# Mutations in an antibody Fv designed against a cupin domain protein

The target was a cupin domain protein from Pseudomonadota, and the sequence used may represent a single domain of it. The binding site lay across several β-strands and neighbouring loops.

Target sequence: MPFIDLDEVCEEFVTPKHSTAFGRLVTGEQVELGVLRYKKGEGAEPHQHPHEQIFLVLSGVVRATLGGEVRDLHKGQVMHVPPNLLHGIRILEDAEVISAKGIVDGVGHRI

Starting Fv: VH: EVQLVQSGAEVKKPGASVKVSCKASGYTFLLYAIYWVRQAPGQGLEWIGEIDPLNGDTNFNEKFKSRATLTVDTSTSTAYLELSSLRSEDTAVYYCARDFLLYYWGQGTLVTVSS VL: DIQMTQSPSSLSASVGDRVTITCKASQNINYYLAWFQQKPGKAPKGLIRSASILLSGVPSRFSGSGSGTDFTLTISSLQPEDFATYYCQQYYDDPLTFGQGTKVEIK

Structure prediction before any mutation:
Amino acid sequence: MPFIDLDEVCEEFVTPKHSTAFGRLVTGEQVELGVLRYKKGEGAEPHQHPHEQIFLVLSGVVRATLGGEVRDLHKGQVMHVPPNLLHGIRILEDAEVISAKGIVDGVGHRI
Amino acid sequence: EVQLVQSGAEVKKPGASVKVSCKASGYTFLLYAIYWVRQAPGQGLEWIGEIDPLNGDTNFNEKFKSRATLTVDTSTSTAYLELSSLRSEDTAVYYCARDFLLYYWGQGTLVTVSS
Amino acid sequence: DIQMTQSPSSLSASVGDRVTITCKASQNINYYLAWFQQKPGKAPKGLIRSASILLSGVPSRFSGSGSGTDFTLTISSLQPEDFATYYCQQYYDDPLTFGQGTKVEIK
């Protein structure tokens, strides 16, 4: 369906192997958009994947590791994760984020 | 391998202070909070507080806030719990653990408070 | 503070039994609940996070369910190494709080 209302999309744990992210996914053919939420203290263990990912903070505070660098991301700030680069996050204040992730072999966030 | 190694058992008198160390290895120390939890003999688990090693920010269970101090030494990847004005009911095993997922716990430190 | 109440406080079971432990929160905690296993003289070991997500290395006989205020840990076929005390813990709001524990003993 080309027009999607997120209120009609079920929430799920999107990457339970590596991450506590919970939210709604819109899966296209080449990209996947996630609207995800995290509680303070949640996050994603450092990991890597072939998927390019762009991670935008809508609210809260997210501590990001990208390669060897650590930054605290606030509303409106973005982390660009190139393919295969080690990255992780820890939530410092309850957060809502948008995650855009490439699809590789038919899989986006659900790795 | 992620490891949290705690200092040895302590025996203290009422009114004294104790300082328990928790040395972390096998991960990026600054990325994850250190949690402190205690367990009195035959009792359940009680959260004391947490410290963010990057900026030193702390958050405490109100029960302990006036007597507990949490610190880190980032150069040695070590966290510390100091508990002052000890009472006999503070006799417990004290644990450090890494962050909310709590996959990784220290081995525990027995603190005994008796005259 | 959010109080966590476990039932039962203890139970006796045989190897192969299905064991169910419940945990009730004093207010809605959504899915922000973890389960831990603790053996005598050992640190707690995480089993489940987010009410239902098994942690890495945890056997598939463990499962968690529930949301809101009522949560369940299930061991589908009890093994000798599963005799331990089990704790639930909420992480919805500070202070973090634990249930009082459920001791699972050999019958």

All structures were computed, and each outcome was a prediction from the modelled interface rather than a measurement. Residues were numbered sequentially along each chain, without an antibody numbering scheme.

At this site the target presented basic residues (R37, K39, K40, R63, R90), acidic residues (including E42, E45 and E93) and nonpolar surface (F13, P16, F22, V70). Each variant was made from and compared with the template, meaning the best design so far, initially the starting Fv.

## Heavy-chain D52R

Relative to the template, heavy-chain D52R was predicted to leave the Fv a far poorer binder. In CDR-H2, D52 had formed salt bridges with target R63 and R90. The variant could not be placed reliably, so its contacts were unknown, but a long, positive side chain facing these arginines would probably replace attraction with repulsion. The mutation was discarded.

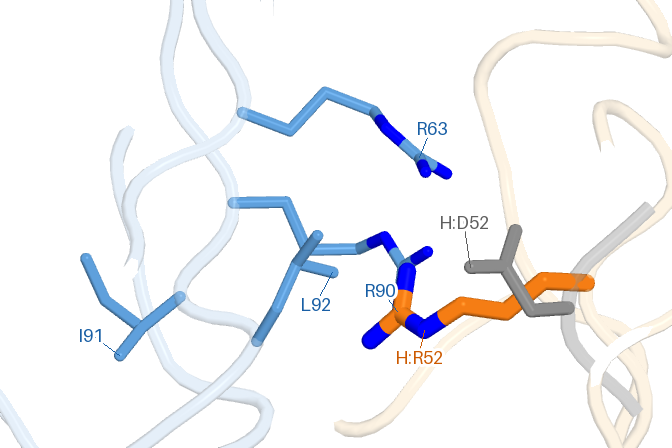
Heavy-chain D52R laid onto the template's pose, with the old side chain in gray, the new one in orange and target R63, R90, I91 and L92 in blue. Here and below, any dashes link polar atoms that lie close in one sampled model; the text goes by what most predictions agree on, which may be fewer bonds.

## Heavy-chain L54Q + D99Y

The heavy-chain L54Q + D99Y form performed on a par with the template in the predictions. In CDR-H2, Q54 kept the leucine's packing against target R63 and added a hydrogen bond to it. In CDR-H3, Y99 gave up the aspartate's salt bridge with target R90 and only grazed target G41. Nearby packing also shifted, with heavy-chain F100 replacing heavy-chain Y32 against target E45. Gains and losses may have cancelled, although neither mutation was examined alone. The template was retained.

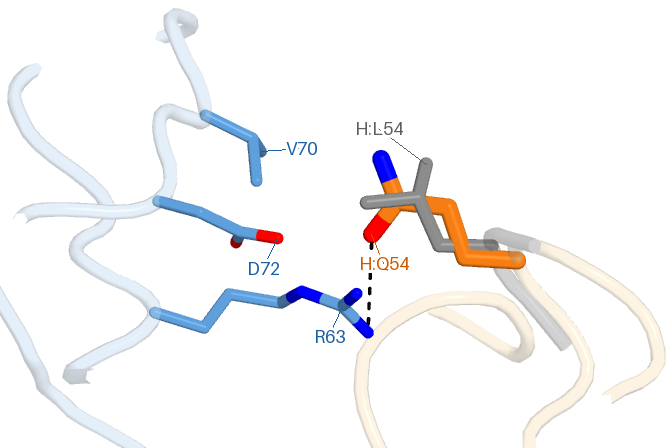
Heavy-chain L54Q with target R63, V70 and D72.

## Heavy-chain Y32K + light-chain R49L

Heavy-chain Y32K + light-chain R49L appeared to hurt predicted binding severely. Heavy-chain Y32, in CDR-H1, had rested against target E45 and hydrogen-bonded to it. Light-chain R49, a framework residue, had hydrogen-bonded to the backbone of target P16 and S19 while lying against T20. A leucine side chain cannot donate such bonds, which offered a plausible cause, but no dependable pose emerged and the mutations could not be assessed separately. Neither was kept.

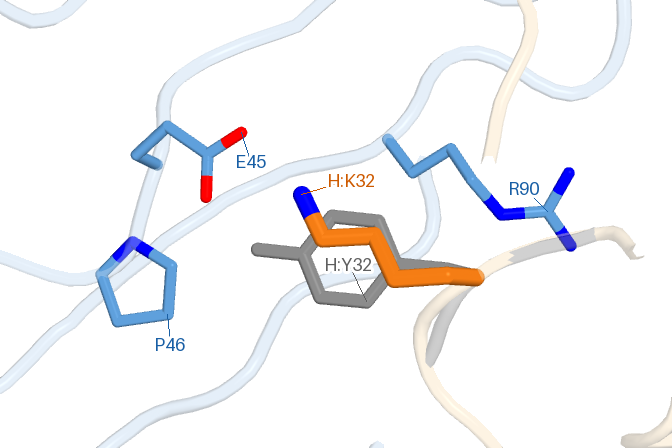
Heavy-chain Y32K laid onto the template's pose, with target E45, P46 and R90.

## Heavy-chain D52E

Heavy-chain D52E was, by prediction, a likely setback. Glutamate preserved the charge with which aspartate had paired with target R63 and R90, while lengthening the side chain by a methylene group. Charge alone therefore seemed insufficient, and the shorter, less flexible aspartate may have suited the position better. The modelled complex was too uncertain to confirm this, and D52 stayed.

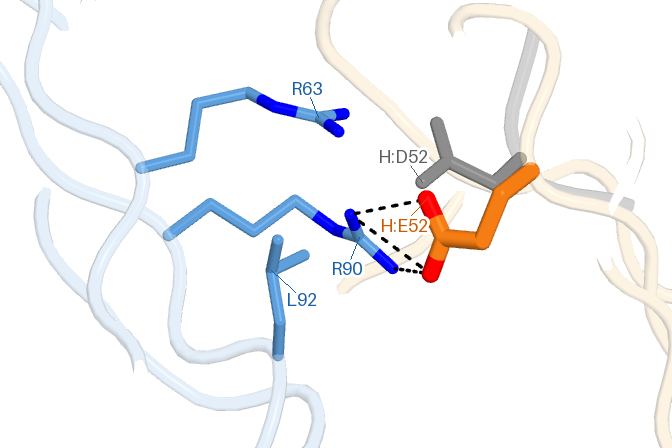
Heavy-chain D52E with target R63, R90 and L92.

## Heavy-chain L31K + light-chain S50L

Adopting heavy-chain L31K + light-chain S50L was expected to bring a large loss of binding. Heavy-chain L31, in CDR-H1, had packed against target R63 and T65, with a backbone hydrogen bond to R90. Light-chain S50, in CDR-L2, had sat against target F13. Lysine may have been repelled by the arginines, or leucine may have crowded the phenylalanine, but the variant gave no trustworthy pose in which to check either idea. Both mutations were dropped.

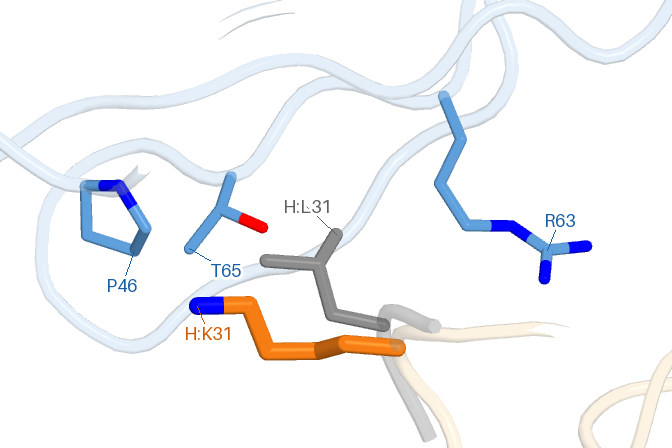
Heavy-chain L31K with target P46, R63 and T65.

## Heavy-chain D57K + light-chain Y31H

Compared with the template, heavy-chain D57K + light-chain Y31H was predicted to make the Fv a better binder. In CDR-H2, D57 had made no persistent contact, and K57 only brushed target E93. In CDR-L1, H31 packed against target F13 and F22 as the tyrosine had.

Elsewhere, light-chain Y32 gained a hydrogen bond to target R37, and heavy-chain L31 reached target V70. Heavy-chain D52 lost its salt bridge with target R90, and heavy-chain Y32 and F100 lost packing against target E45 and G41, respectively. The smaller histidine ring may have left room for the new bond to R37, but these mixed changes did not identify which mutation helped. Both entered the template.

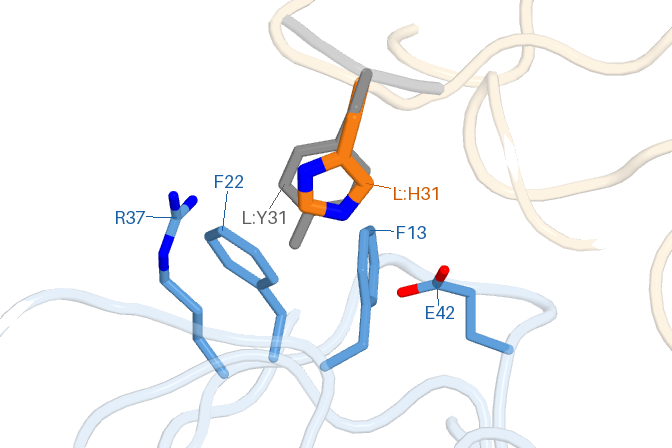
Light-chain Y31H with target F13, F22, R37 and E42.

## Heavy-chain L30Y + N59S

The heavy-chain L30Y + N59S form was computed to perform about as well as the template. In CDR-H1, Y30 lay against target V70, whereas leucine had only skimmed target R63. In CDR-H2, serine stayed in marginal contact with target K40, like the asparagine before it. The added packing apparently counted for little, and the template was unchanged.

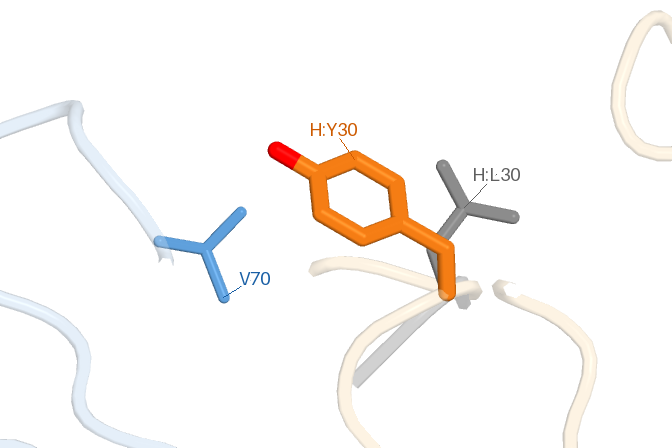
Heavy-chain L30Y with target V70.

## Light-chain Y92D

Light-chain Y92D seemed to help modelled binding. This CDR-L3 tyrosine had packed against target K39 and made a backbone hydrogen bond to it. Aspartate kept the hydrogen bond and exchanged the packing for a salt bridge. Because the mutation was made alone, the result suggested that K39 was better served by an opposite charge than by an aromatic ring. D92 was carried forward.

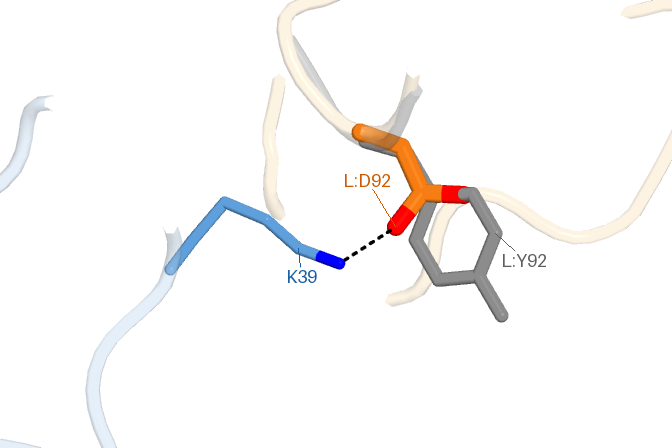
Light-chain Y92D with target K39.

## Heavy-chain F100I + light-chain H31F

The predictions marked heavy-chain F100I + light-chain H31F as a probable step backward. In CDR-H3, F100 had lain against target E42, whereas isoleucine contacted target K40 and G41. Light-chain F31 still met target F13 and F22, but neighbouring light-chain Y32 lost its hydrogen bond to target R37. Either that loss or the removal of the broad CDR-H3 ring could have been responsible. The variant was set aside.

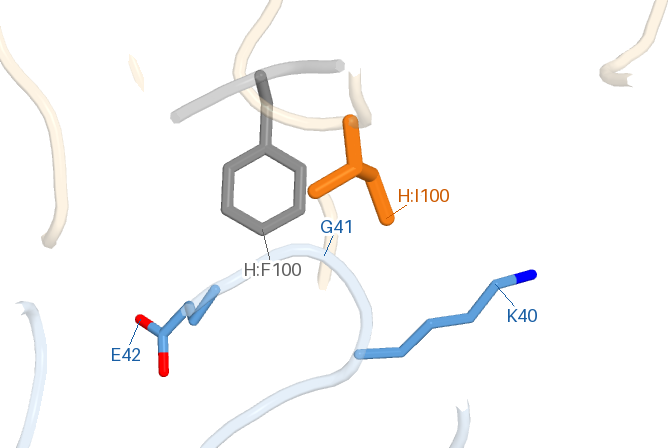
Heavy-chain F100I with target K40, G41 and E42, the template laid onto the variant's pose.

## Heavy-chain D52S + light-chain D92P

With heavy-chain D52S + light-chain D92P, the expected result was a steep drop in binding. The mutations removed the carboxylates that had paired with target R63 and K39, respectively. Proline also restricts the backbone and might have disturbed the backbone hydrogen bond to K39. With no reliable placement of the variant, these explanations remained inferences. The template kept both aspartates.

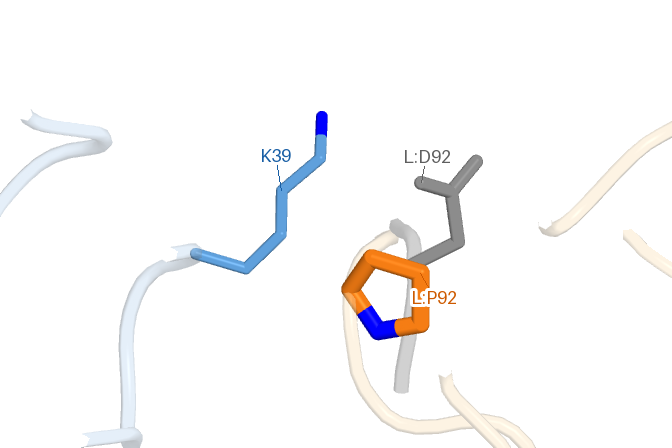
Light-chain D92P with target K39.

## Light-chain N30D + Y32D

Light-chain N30D + Y32D was predicted to yield a much poorer binder than the template. In CDR-L1, position 30 made no stable contact before or after. Light-chain Y32 had hydrogen-bonded to target R37 and packed against K39 and E42, whereas its replacement lost these contacts and lay near the like charge of target D94.

The Fv shifted on the target. Light-chain H31 left target F13 and F22, heavy-chain E50 lost its salt bridge with target K40, and heavy-chain L30 and L54 settled against target V70. The contacts pointed to Y32D as the likelier cause, although it was not isolated. The variant was rejected.

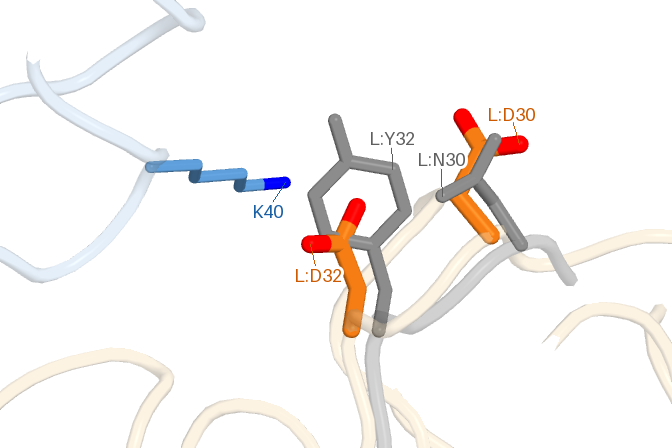
Light-chain N30D + Y32D with target K40, the template laid onto the variant's pose.

## Heavy-chain Y32I

The heavy-chain Y32I form roughly matched the template in predicted performance. Isoleucine lost the tyrosine's hydrogen bond to target E45 but preserved its packing against target R90. The bond thus appeared dispensable, perhaps because heavy-chain R98 also provided a partner for E45. The template kept its tyrosine.

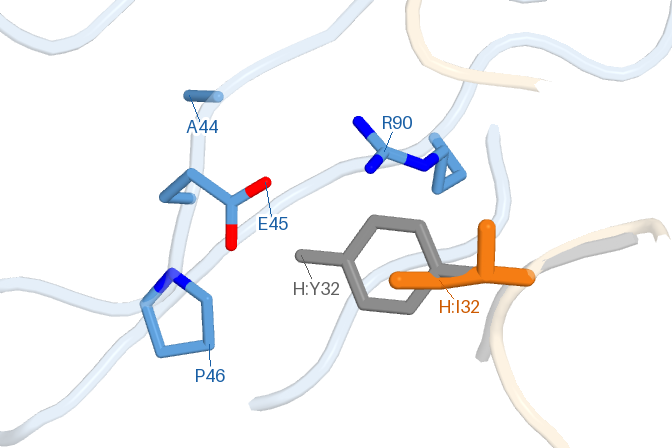
Heavy-chain Y32I with target A44, E45, P46 and R90.

## Heavy-chain D52E + light-chain H31W

Heavy-chain D52E + light-chain H31W appeared to weaken computed binding. Heavy-chain E52 formed salt bridges with target R63 and R90, where aspartate had held only R63. Light-chain W31 kept the packing against target F13 and F22 and extended it to R37, while light-chain Y32 lost its hydrogen bond to that arginine.

The same bond had disappeared in the variant carrying light-chain F31, suggesting that larger rings interfered with it. However, D52E had been unfavorable alone and may have contributed here, for reasons its contacts did not reveal. Neither mutation was adopted.

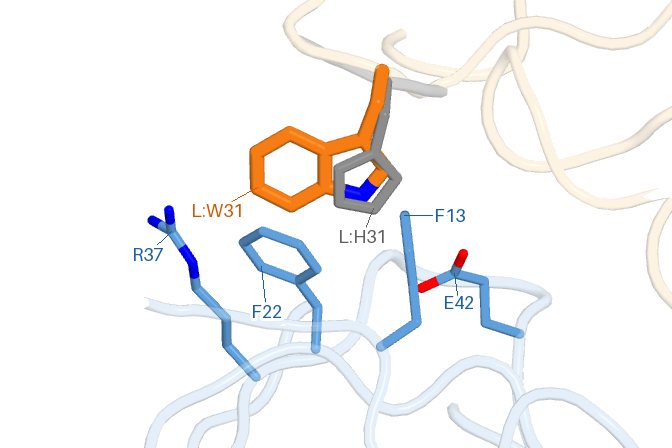
Light-chain H31W with target F13, F22, R37 and E42.

## Light-chain S52G

Light-chain S52G was most likely neutral, according to the prediction. The CDR-L2 serine had made only glancing contact with target F13, and glycine made no lasting contact. Light-chain I53 also lost its packing against target P16. Neither interaction seemed to contribute much, and the serine was retained.

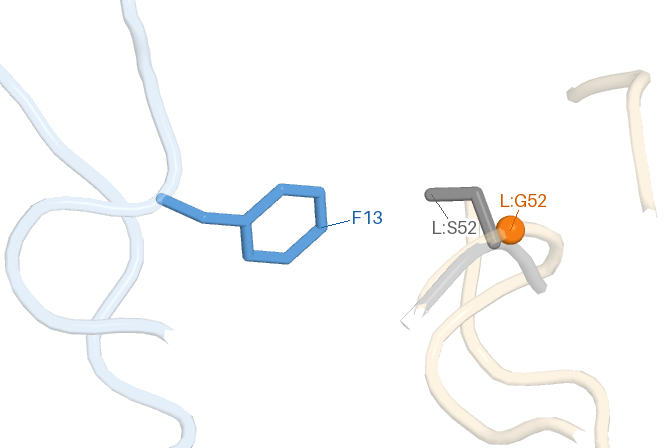
Light-chain S52G with target F13.

## Heavy-chain L30D + light-chain N30D

Taking on heavy-chain L30D + light-chain N30D was expected to improve binding. Heavy-chain L30 had made a backbone hydrogen bond to target R63, which the aspartate scarcely touched. Light-chain D30 formed a salt bridge with target R37 where asparagine had made no regular contact, and heavy-chain F100 gained packing against target R90.

The salt bridge was the most evident explanation, although a contribution from the heavy-chain mutation could not be excluded. N30D had formed no such bridge alongside light-chain Y32D, so it may have needed that tyrosine to hold the loop in place. Both mutations were carried forward.

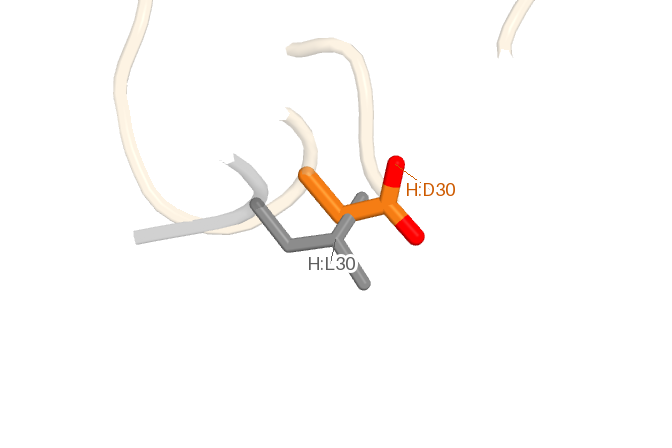
Heavy-chain L30D, with no target residue near enough to be drawn.

## The resulting design

The best design overall carried heavy-chain L30D + D57K and light-chain N30D + Y31H + Y92D. It was predicted to bind far better than the starting Fv, and its interface was modelled with confidence.

Final Fv: VH: EVQLVQSGAEVKKPGASVKVSCKASGYTFDLYAIYWVRQAPGQGLEWIGEIDPLNGKTNFNEKFKSRATLTVDTSTSTAYLELSSLRSEDTAVYYCARDFLLYYWGQGTLVTVSS VL: DIQMTQSPSSLSASVGDRVTITCKASQNIDHYLAWFQQKPGKAPKGLIRSASILLSGVPSRFSGSGSGTDFTLTISSLQPEDFATYYCQQYDDDPLTFGQGTKVEIK

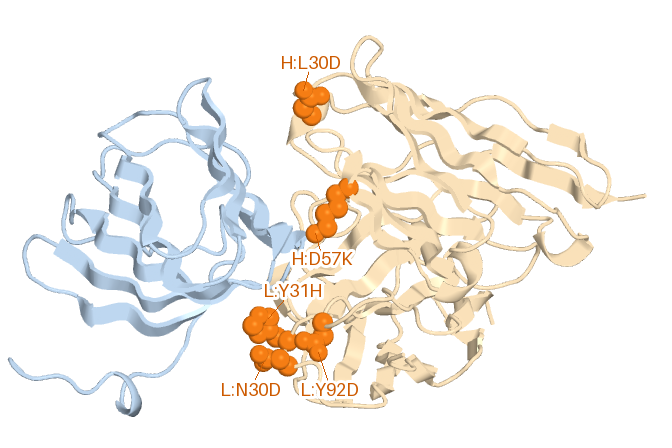
The whole final complex, with the target in pale blue, the Fv in pale orange and the side chains that differ from the start as orange spheres.

## What the predictions favored

The predictions favored acidic side chains facing the target's basic residues. Light-chain D30 and D92 paired with target R37 and K39, heavy-chain E50 and light-chain D94 with target K40, and heavy-chain D52 and D99 with target R63 and R90. Single mutations supported aspartate most directly at heavy-chain 52 and light-chain 92. Heavy-chain R98 supplied the opposite pairing, with target E45.

Rings carried much of the packing. The favored designs had heavy-chain F100 against target E42, light-chain Y32 spanning target R37, K39 and E42, and the compact light-chain H31 against target F13 and F22. They also retained a nonpolar heavy-chain L31, a small light-chain S50 and the hydrogen-bond donor light-chain R49, although all these positions were varied only in combination. Heavy-chain 32 and light-chain 52 tolerated the substitutions tried.

The predictions argued against reversing the charge or lengthening the side chain at heavy-chain 52. On the weaker evidence of paired mutations, they also disfavored lysine at heavy-chain 31, an acid at light-chain 32, rings larger than histidine at light-chain 31, and joint removal of the acids facing target R63 and K39. Added negative charge appeared most useful where it could reach a target lysine or arginine while leaving the surrounding interface intact.